Interviewer: What is the target, and where does the binder sit?

Designer: The target is a DUF6504 domain-containing protein. The site is mainly an exposed strand and nearby loops, where a 92-residue minibinder pairs one of its own strands. All the structures and outcomes here are computed, not measured.

Interviewer: The target sequence is: MTHAWPDGLPIQVETLDEQGAPRAFGWRGRNWTVERVVQRWMIDTDWWSERGRLRRFYVAVITREGLLCALFHDPEGGWRITRVYD

The starting binder is: NARIIIKNDDSLVKVEATVEMDGDDLIVTVKVTGIKIDGYTLTIRVINKDGDSEERPFPVTPPATVKFFVDKVELGIKSLDTVEVNITLIKN

This is the structural model for those sequences.
């Protein structure tokens, strides 16, 4: 079963690799170590409605613990986790 | 340069794409613009000379720009002349 949070849940990130992906992240009281970055993408919209501009840099990663997930960086909200794949 | 194939049936929405190399990345940039803010699925597929590919669907609402980063070493891409990029826009 896949879990998704469109606006993401906050995660703690201290270090990034050379391509801007987290090397590890803290989430739900656990530390997850990124083993492989599977995909990277960016979505940029120029919406002037209630939300303003959306610019997110996404990474899909596999952790050493076997978690496949998607994370993103939001310039105002920081790093967040948006999807976990079972 | 890369061969870009765009399939879009919606006359109210424009899809424009560029492909460039930057370091170890092949970067596909797709701009989706239009006067209607419906939801779409934008699929970007990058295919090498041997038929190997990387693909991802992106839910988008125009106007939006998507950048898809492909590791050219992992996909065995040495030059843009050997790359095909298929872009499909489908209304949800």
């Amino acid at each position: 079963m896949t879990h998704a949070w469109p606006d993401g849940l906050p995660i703690q990130v201290e270090t990034l690799d050379e391509q801007g992906a987290p090397r590890a992240f803290g989430w739900r009281g656990r530390n997850w170590t990124v083993e492989r970055v599977v995909q990277r993408w960016m979505i940029d919209t120029d919406w002037w409605s209630e939300r303003g501009r959306l610019r997110r840099f996404y990474v899909a990663v596999i952790t050493r613990e076997g978690l496949l997930c998607a994370l993103f960086h939001d310039p105002e909200g920081g790093w967040r986790i948006t999807r976990v794949y079972d | 340069n890369a061969r870009i194939i765009i399939k879009n049936d919606d006359s109210l929405v424009k899809v424009e794409a560029t492909v460039e190399m930057d370091g170890d990345d092949l970067i596909v940039t797709v701009k989706v613009t239009g006067i209607k803010i419906d939801g779409y699925t934008l699929t970007i597929r990058v295919i090498n000379k041997d038929g190997d590919s990387e693909e991802r669907p992106f839910p988008v609402t125009p106007p939006a720009t998507v950048k898809f980063f492909v590791d050219k070493v992992e996909l065995g891409i040495k030059s843009l002349d050997t790359v095909e990029v298929n872009i499909t826009l489908i209304k949800n």

What holds them together?

Designer: On binder strand 6, Thr65, Lys67 and Phe69 form backbone hydrogen bonds with target Asp44, Met42 and Arg40, respectively. Binder Arg56 and Phe58, on strand 5, join Phe69 around target Trp41.

Interviewer: How does the candidate with A64R and T65V fare?

Designer: The prediction is essentially unchanged, so the parent sequence, the best design so far, stays. On strand 6, Arg64 reaches target Ile43, whereas alanine only grazes Asp44 and Thr45. Val65 keeps the backbone bond to target Asp44 and adds packing there. Extra contacts need not bring an advantage.

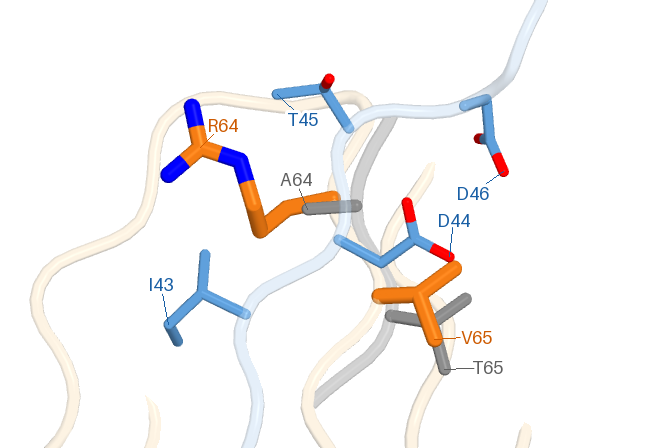
A64R and T65V near target Ile43 to Asp46, with old side chains gray, new ones orange and target residues blue. Only one of the repeated predictions is pictured each time, with dashes for its possible hydrogen bonds; the description keeps to bonds found in a majority of the models.

Interviewer: What about R56Y with F58W?

Designer: The calculation strongly disfavors them. In the parent sequence, Arg56 hydrogen-bonds to target Gln39, and both residues lie against target Trp41. The candidate cannot be placed reliably, so crowding by the bulkier rings is only a guess.

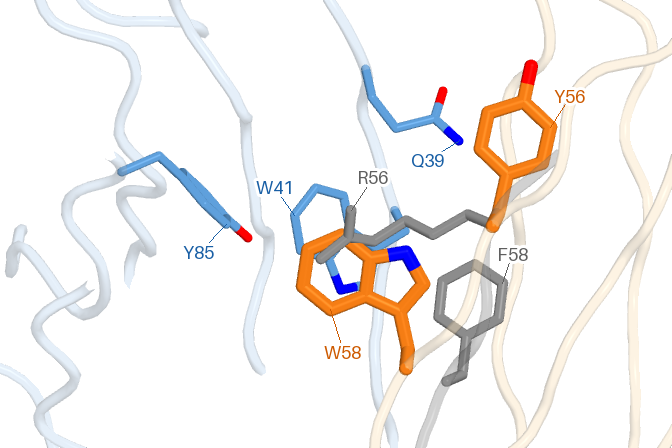
R56Y and F58W near target Gln39, Trp41 and Tyr85.

Interviewer: And D25S with F58L?

Designer: The predicted effect is strongly negative, again with no dependable binding arrangement. Serine lacks the charge for the salt bridge from Asp25, on strand 3, to target Arg40, and leucine offers target Trp41 no aromatic ring. Either could matter.

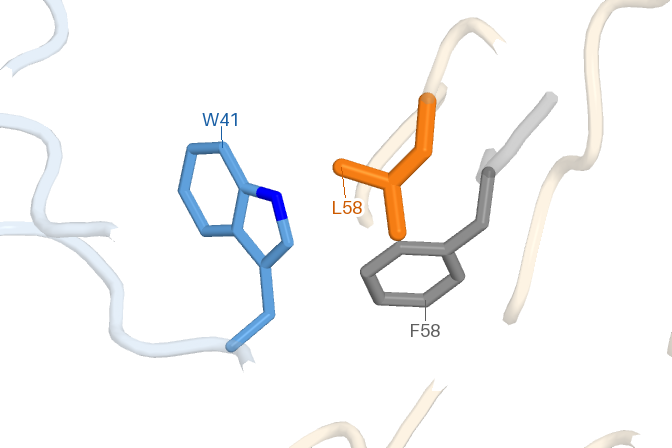
F58L beside target Trp41.

Interviewer: What do R45K and K67S do?

Designer: Their predicted effect is neutral, and neither is kept. Binder position 45, on strand 4, has no lasting target contact either way. Ser67 retains the bond to target Met42, which runs through the backbone and so need not depend on lysine.

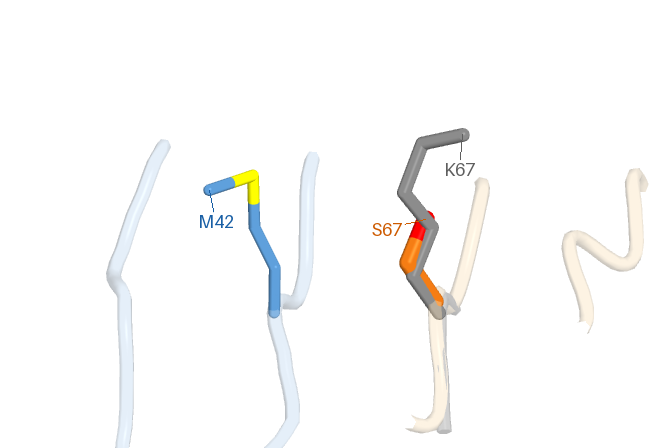
K67S beside target Met42.

Interviewer: How about P59D and P63G?

Designer: This candidate is predicted to bind more tightly and becomes the parent sequence. Pro63 only brushes target Thr45, Asp46 and Trp47, whereas Gly63 forms a backbone bond with Asp46, extending the strand pairing. Proline has a constrained backbone and no amide hydrogen, so removing it plausibly helps. Position 59, on strand 5, makes no steady contact before or after, but could contribute indirectly.

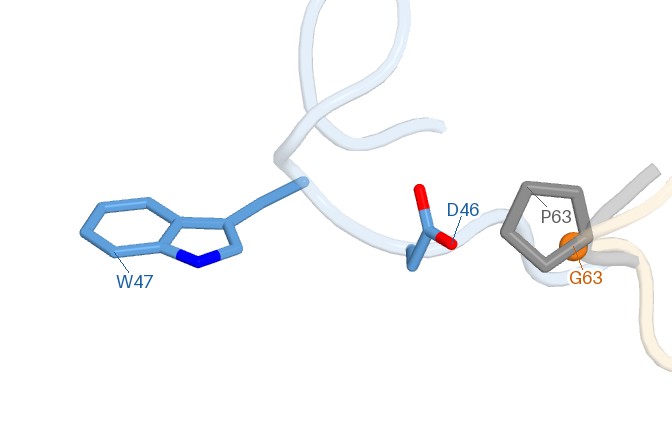
P63G near target Asp46 and Trp47.

Interviewer: What happens with G63L and F69Y?

Designer: Predicted binding is weaker. Leu63 keeps the backbone bond and adds packing against target Asp46 and Trp48. Tyr69 preserves phenylalanine's contacts with target Arg40 and Trp41 and also reaches Phe57. These contacts don't explain the decline.

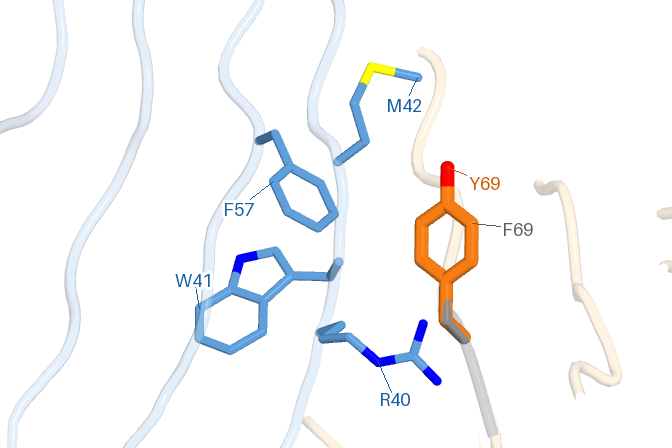
F69Y among target Arg40, Trp41, Met42 and Phe57.

Interviewer: And V66A with F69V?

Designer: They are heavily disfavored by the calculation, which finds no trustworthy placement. Both shrink strand 6 side chains. Val66 only skims target Met42 and Ile43, while Phe69 rests on Arg40 and Trp41, so the missing ring is a plausible cause, though not an isolated one.

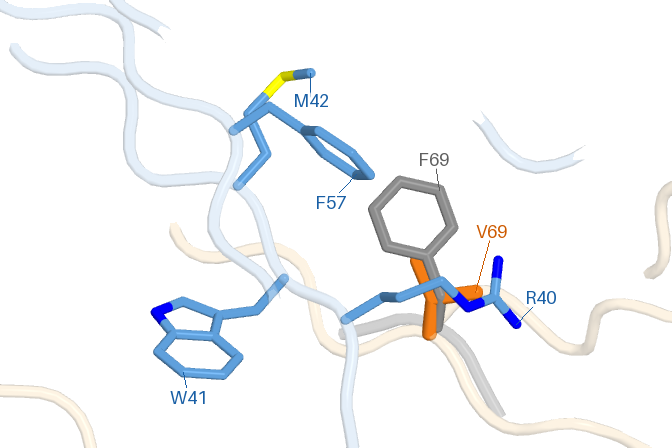
F69V laid onto the earlier design's pose, near target Arg40, Trp41, Met42 and Phe57.

Interviewer: What about F58L paired with K67G?

Designer: Much weaker binding is predicted. Leu58 still meets target Trp41, and binder Phe68 gains packing on target Gln39. Gly67 keeps the backbone bond to target Met42 but loses the packing lysine provides in this parent sequence. Glycine may loosen the strand, and leucine may cover tryptophan less well.

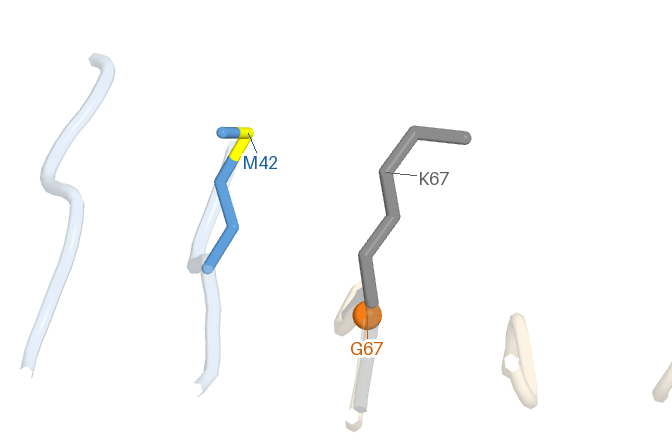
K67G beside target Met42.

Interviewer: How do F68M and F69Y fare?

Designer: They have a large negative predicted effect. Met68, like phenylalanine, touches the target only lightly, and Tyr69 keeps the contacts with target Arg40 and Trp41, so the contacts offer little explanation. Both candidates carrying Tyr69 decline, which suggests its hydroxyl is unwelcome, but each has another mutation.

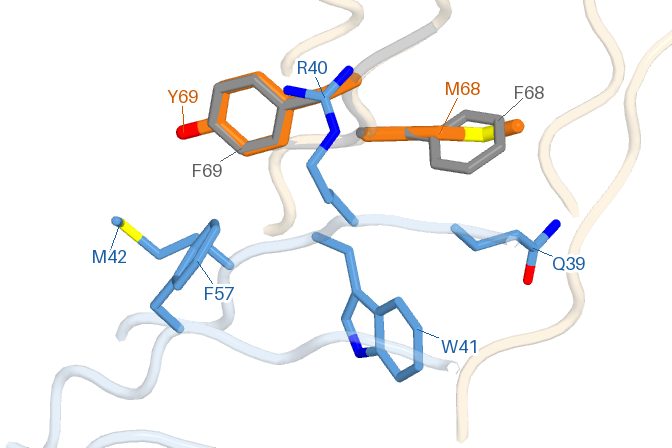
F68M and F69Y near target Gln39, Arg40, Trp41 and Phe57.

Interviewer: What comes of D25Q and K36Q?

Designer: The calculation disfavors them. Asp25 loses its salt bridge to target Arg40, and Lys36, in a binder loop, loses its bridge to target Asp46. Gln25 merely grazes the target and Gln36 makes no steady contact, so the complementary charges appear useful.

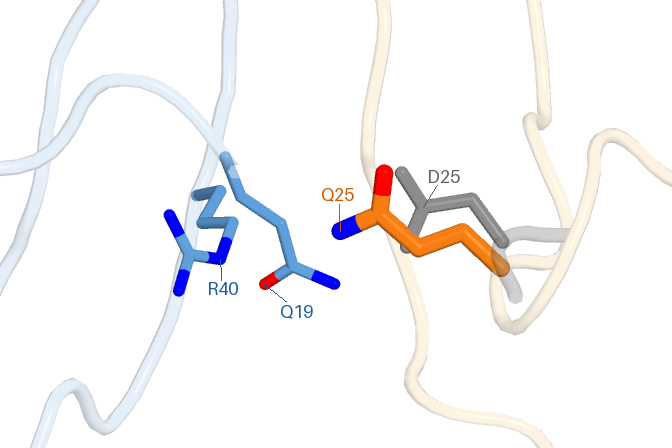
D25Q near target Gln19 and Arg40.

Interviewer: And E54D with R56Y?

Designer: That candidate is expected to bind far more weakly. On strand 5, Asp54 turns a faint contact with target Gln39 into a hydrogen bond. Tyr56 stays on target Trp41 and bonds to Tyr85, but gives up arginine's packing on Gln39. Binder Glu55 also loses its backbone bond to Gln39, and Lys67 its packing on target Met42. The new bonds seemingly fail to compensate.

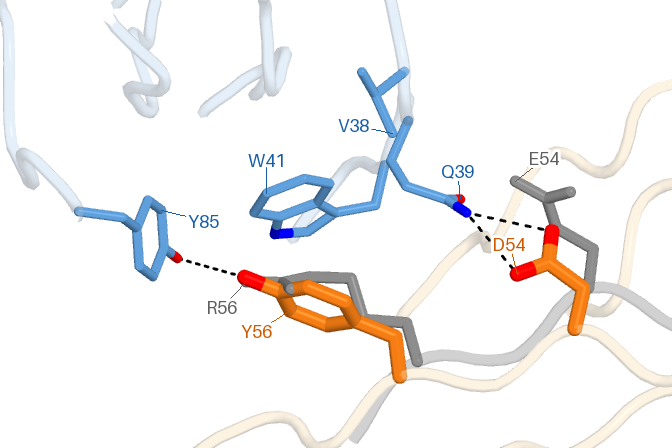
E54D and R56Y near target Val38, Gln39, Trp41 and Tyr85.

Interviewer: What do F58L and F68E do together?

Designer: Their predicted effect is strongly negative. Leu58 still contacts target Trp41, and Glu68 engages Gln39 and Trp41 more closely than phenylalanine, hydrogen-bonding to Gln39. However, binder Glu55 loses its bond to Gln39. Every candidate with F58L falls sharply, hinting that Trp41 prefers an aromatic neighbor, although the mutation never appears alone.

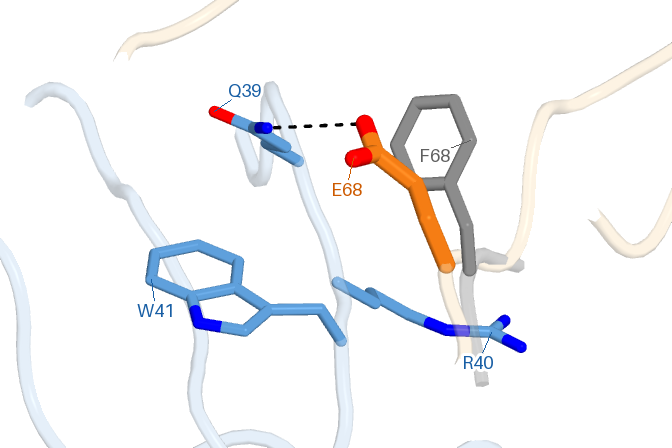
F68E near target Gln39, Arg40 and Trp41.

Interviewer: How about D24K and A64T?

Designer: The calculation favors this pair, and both join the parent sequence. Asp24, in a binder loop, has no stable target contact, whereas Lys24 lies against target Glu18 and forms a salt bridge. Thr64, whose branched side chain suits strands, packs against target Thr45, which alanine hardly reaches. Binder Asp25 also gains a hydrogen bond to target Gln19, while Val66 and Phe69 settle against target Ile43 and Phe57, respectively. The credit cannot be divided between the mutations.

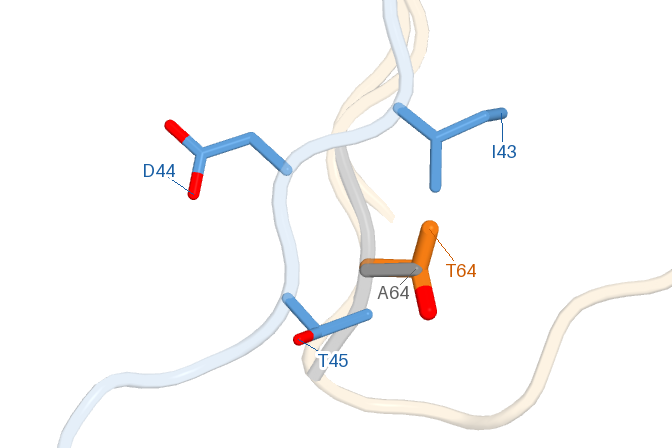
A64T near target Ile43, Asp44 and Thr45.

Interviewer: What happens with V66S and F69V?

Designer: Modelled binding is much weaker. The binder sits differently, and neither new residue holds a target contact. Val66's packing on target Ile43 disappears, along with Phe69's packing and its backbone bond to target Arg40. These hydrophobic side chains probably help keep the strands aligned.

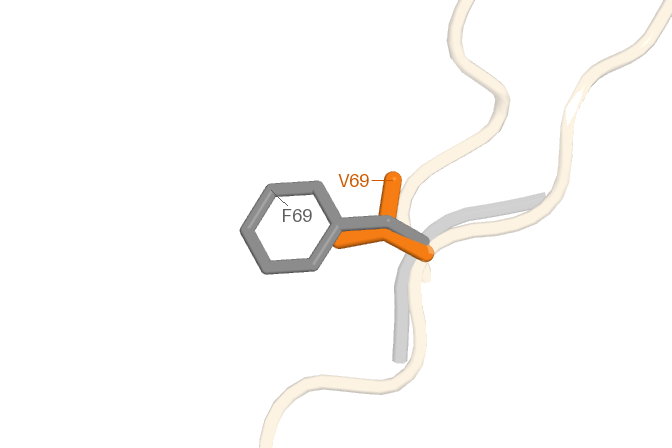
F69V, with the old binder laid onto the new pose.

Interviewer: And F68L with F69E?

Designer: This pair is strongly disfavored by the calculation. Leu68 maintains packing on target Gln39. Glu69 keeps the contacts with target Arg40 and adds a backbone bond to Gln39, but leaves Trp41 and Phe57, aromatic residues that a carboxylate likely suits poorly. Binder Thr64 gains a hydrogen bond to target Thr45, yet Lys24 and Asp25 lose their salt bridges.

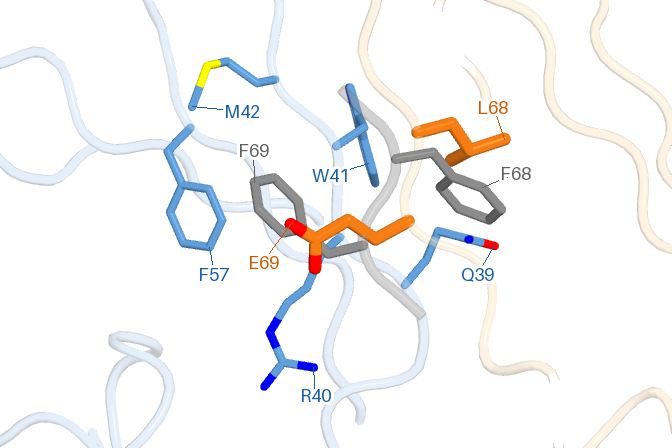
F68L and F69E near target Gln39, Arg40, Trp41 and Phe57.

Interviewer: What about R56K and F69H?

Designer: The predicted effect is large and negative. Lys56 covers target Gln39 and Trp41 as arginine does. His69 holds on to target Arg40 but loses Trp41 and Phe57, suggesting that a smaller, more polar ring is insufficient. Binder Lys24, Asp25 and Glu55 also lose their bonds to target Glu18, Gln19 and Gln39, respectively.

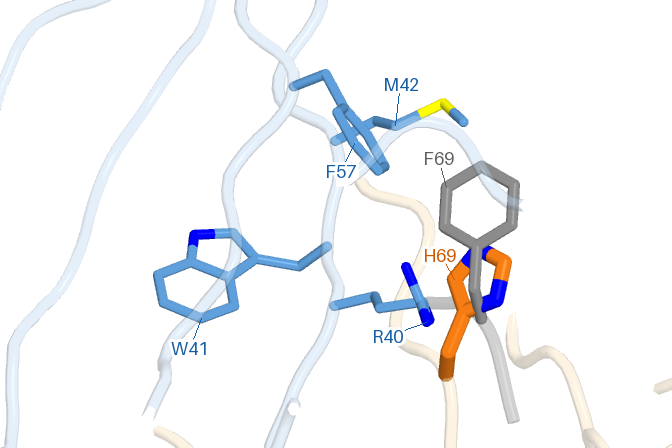
F69H among target Arg40, Trp41, Met42 and Phe57.

Interviewer: How do D25E and V66I fare?

Designer: The candidate is predicted to bind more weakly. Glu25 keeps the salt bridge to target Arg40, and Ile66 still rests on target Ile43, but binder positions 25 and 71 both lose hydrogen bonds to target Gln19. Glutamate's extra length may disturb that arrangement, though isoleucine could also contribute.

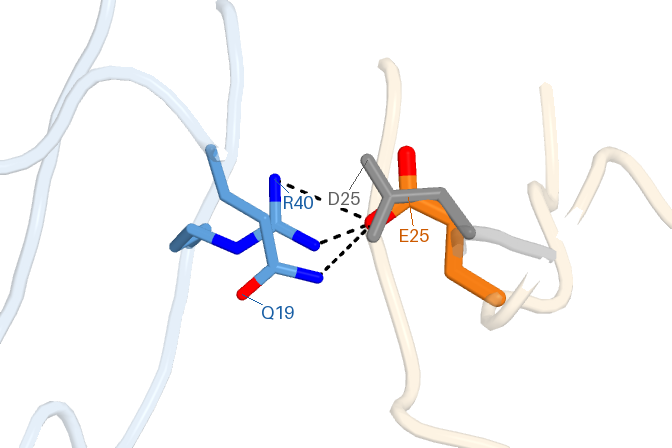
D25E near target Gln19 and Arg40.

Interviewer: Which design is best overall?

Designer: The one carrying D24K, P59D, P63G and A64T. The calculation strongly favors it over the start and predicts its interface with confidence.

Its sequence is: NARIIIKNDDSLVKVEATVEMDGKDLIVTVKVTGIKIDGYTLTIRVINKDGDSEERPFDVTPGTTVKFFVDKVELGIKSLDTVEVNITLIKN

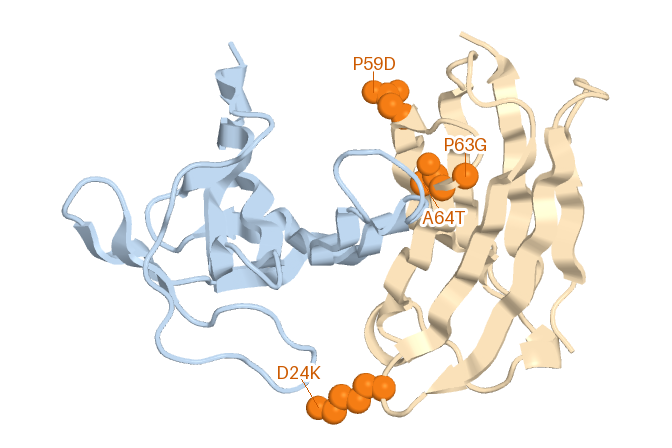
The final complex, with the target pale blue, the binder pale orange and side chains that differ from the start as orange spheres.

Interviewer: What does this target want from a binder?

Designer: The predictions favor a strand pairing binder positions 63, 65, 67 and 69 with target Asp46, Asp44, Met42 and Arg40. Around target Trp41, they favor phenylalanine at binder positions 58 and 69, with Arg56 alongside. Val66 supplies a hydrophobic partner for target Ile43, Thr64 fits against target Thr45, and Phe68 and the Glu55 backbone engage target Gln39. At the edges, the favored charges are complementary: Lys24 for target Glu18, and the short Asp25 for target Arg40 and Gln19.

Because the mutations come in pairs, individual preferences remain inferences. Valine at 65 and serine at 67 appear tolerated. The predictions argue against proline at 63, glycine at 67, neutralizing the salt bridges and, above all, replacing the binder side chains that surround target Trp41.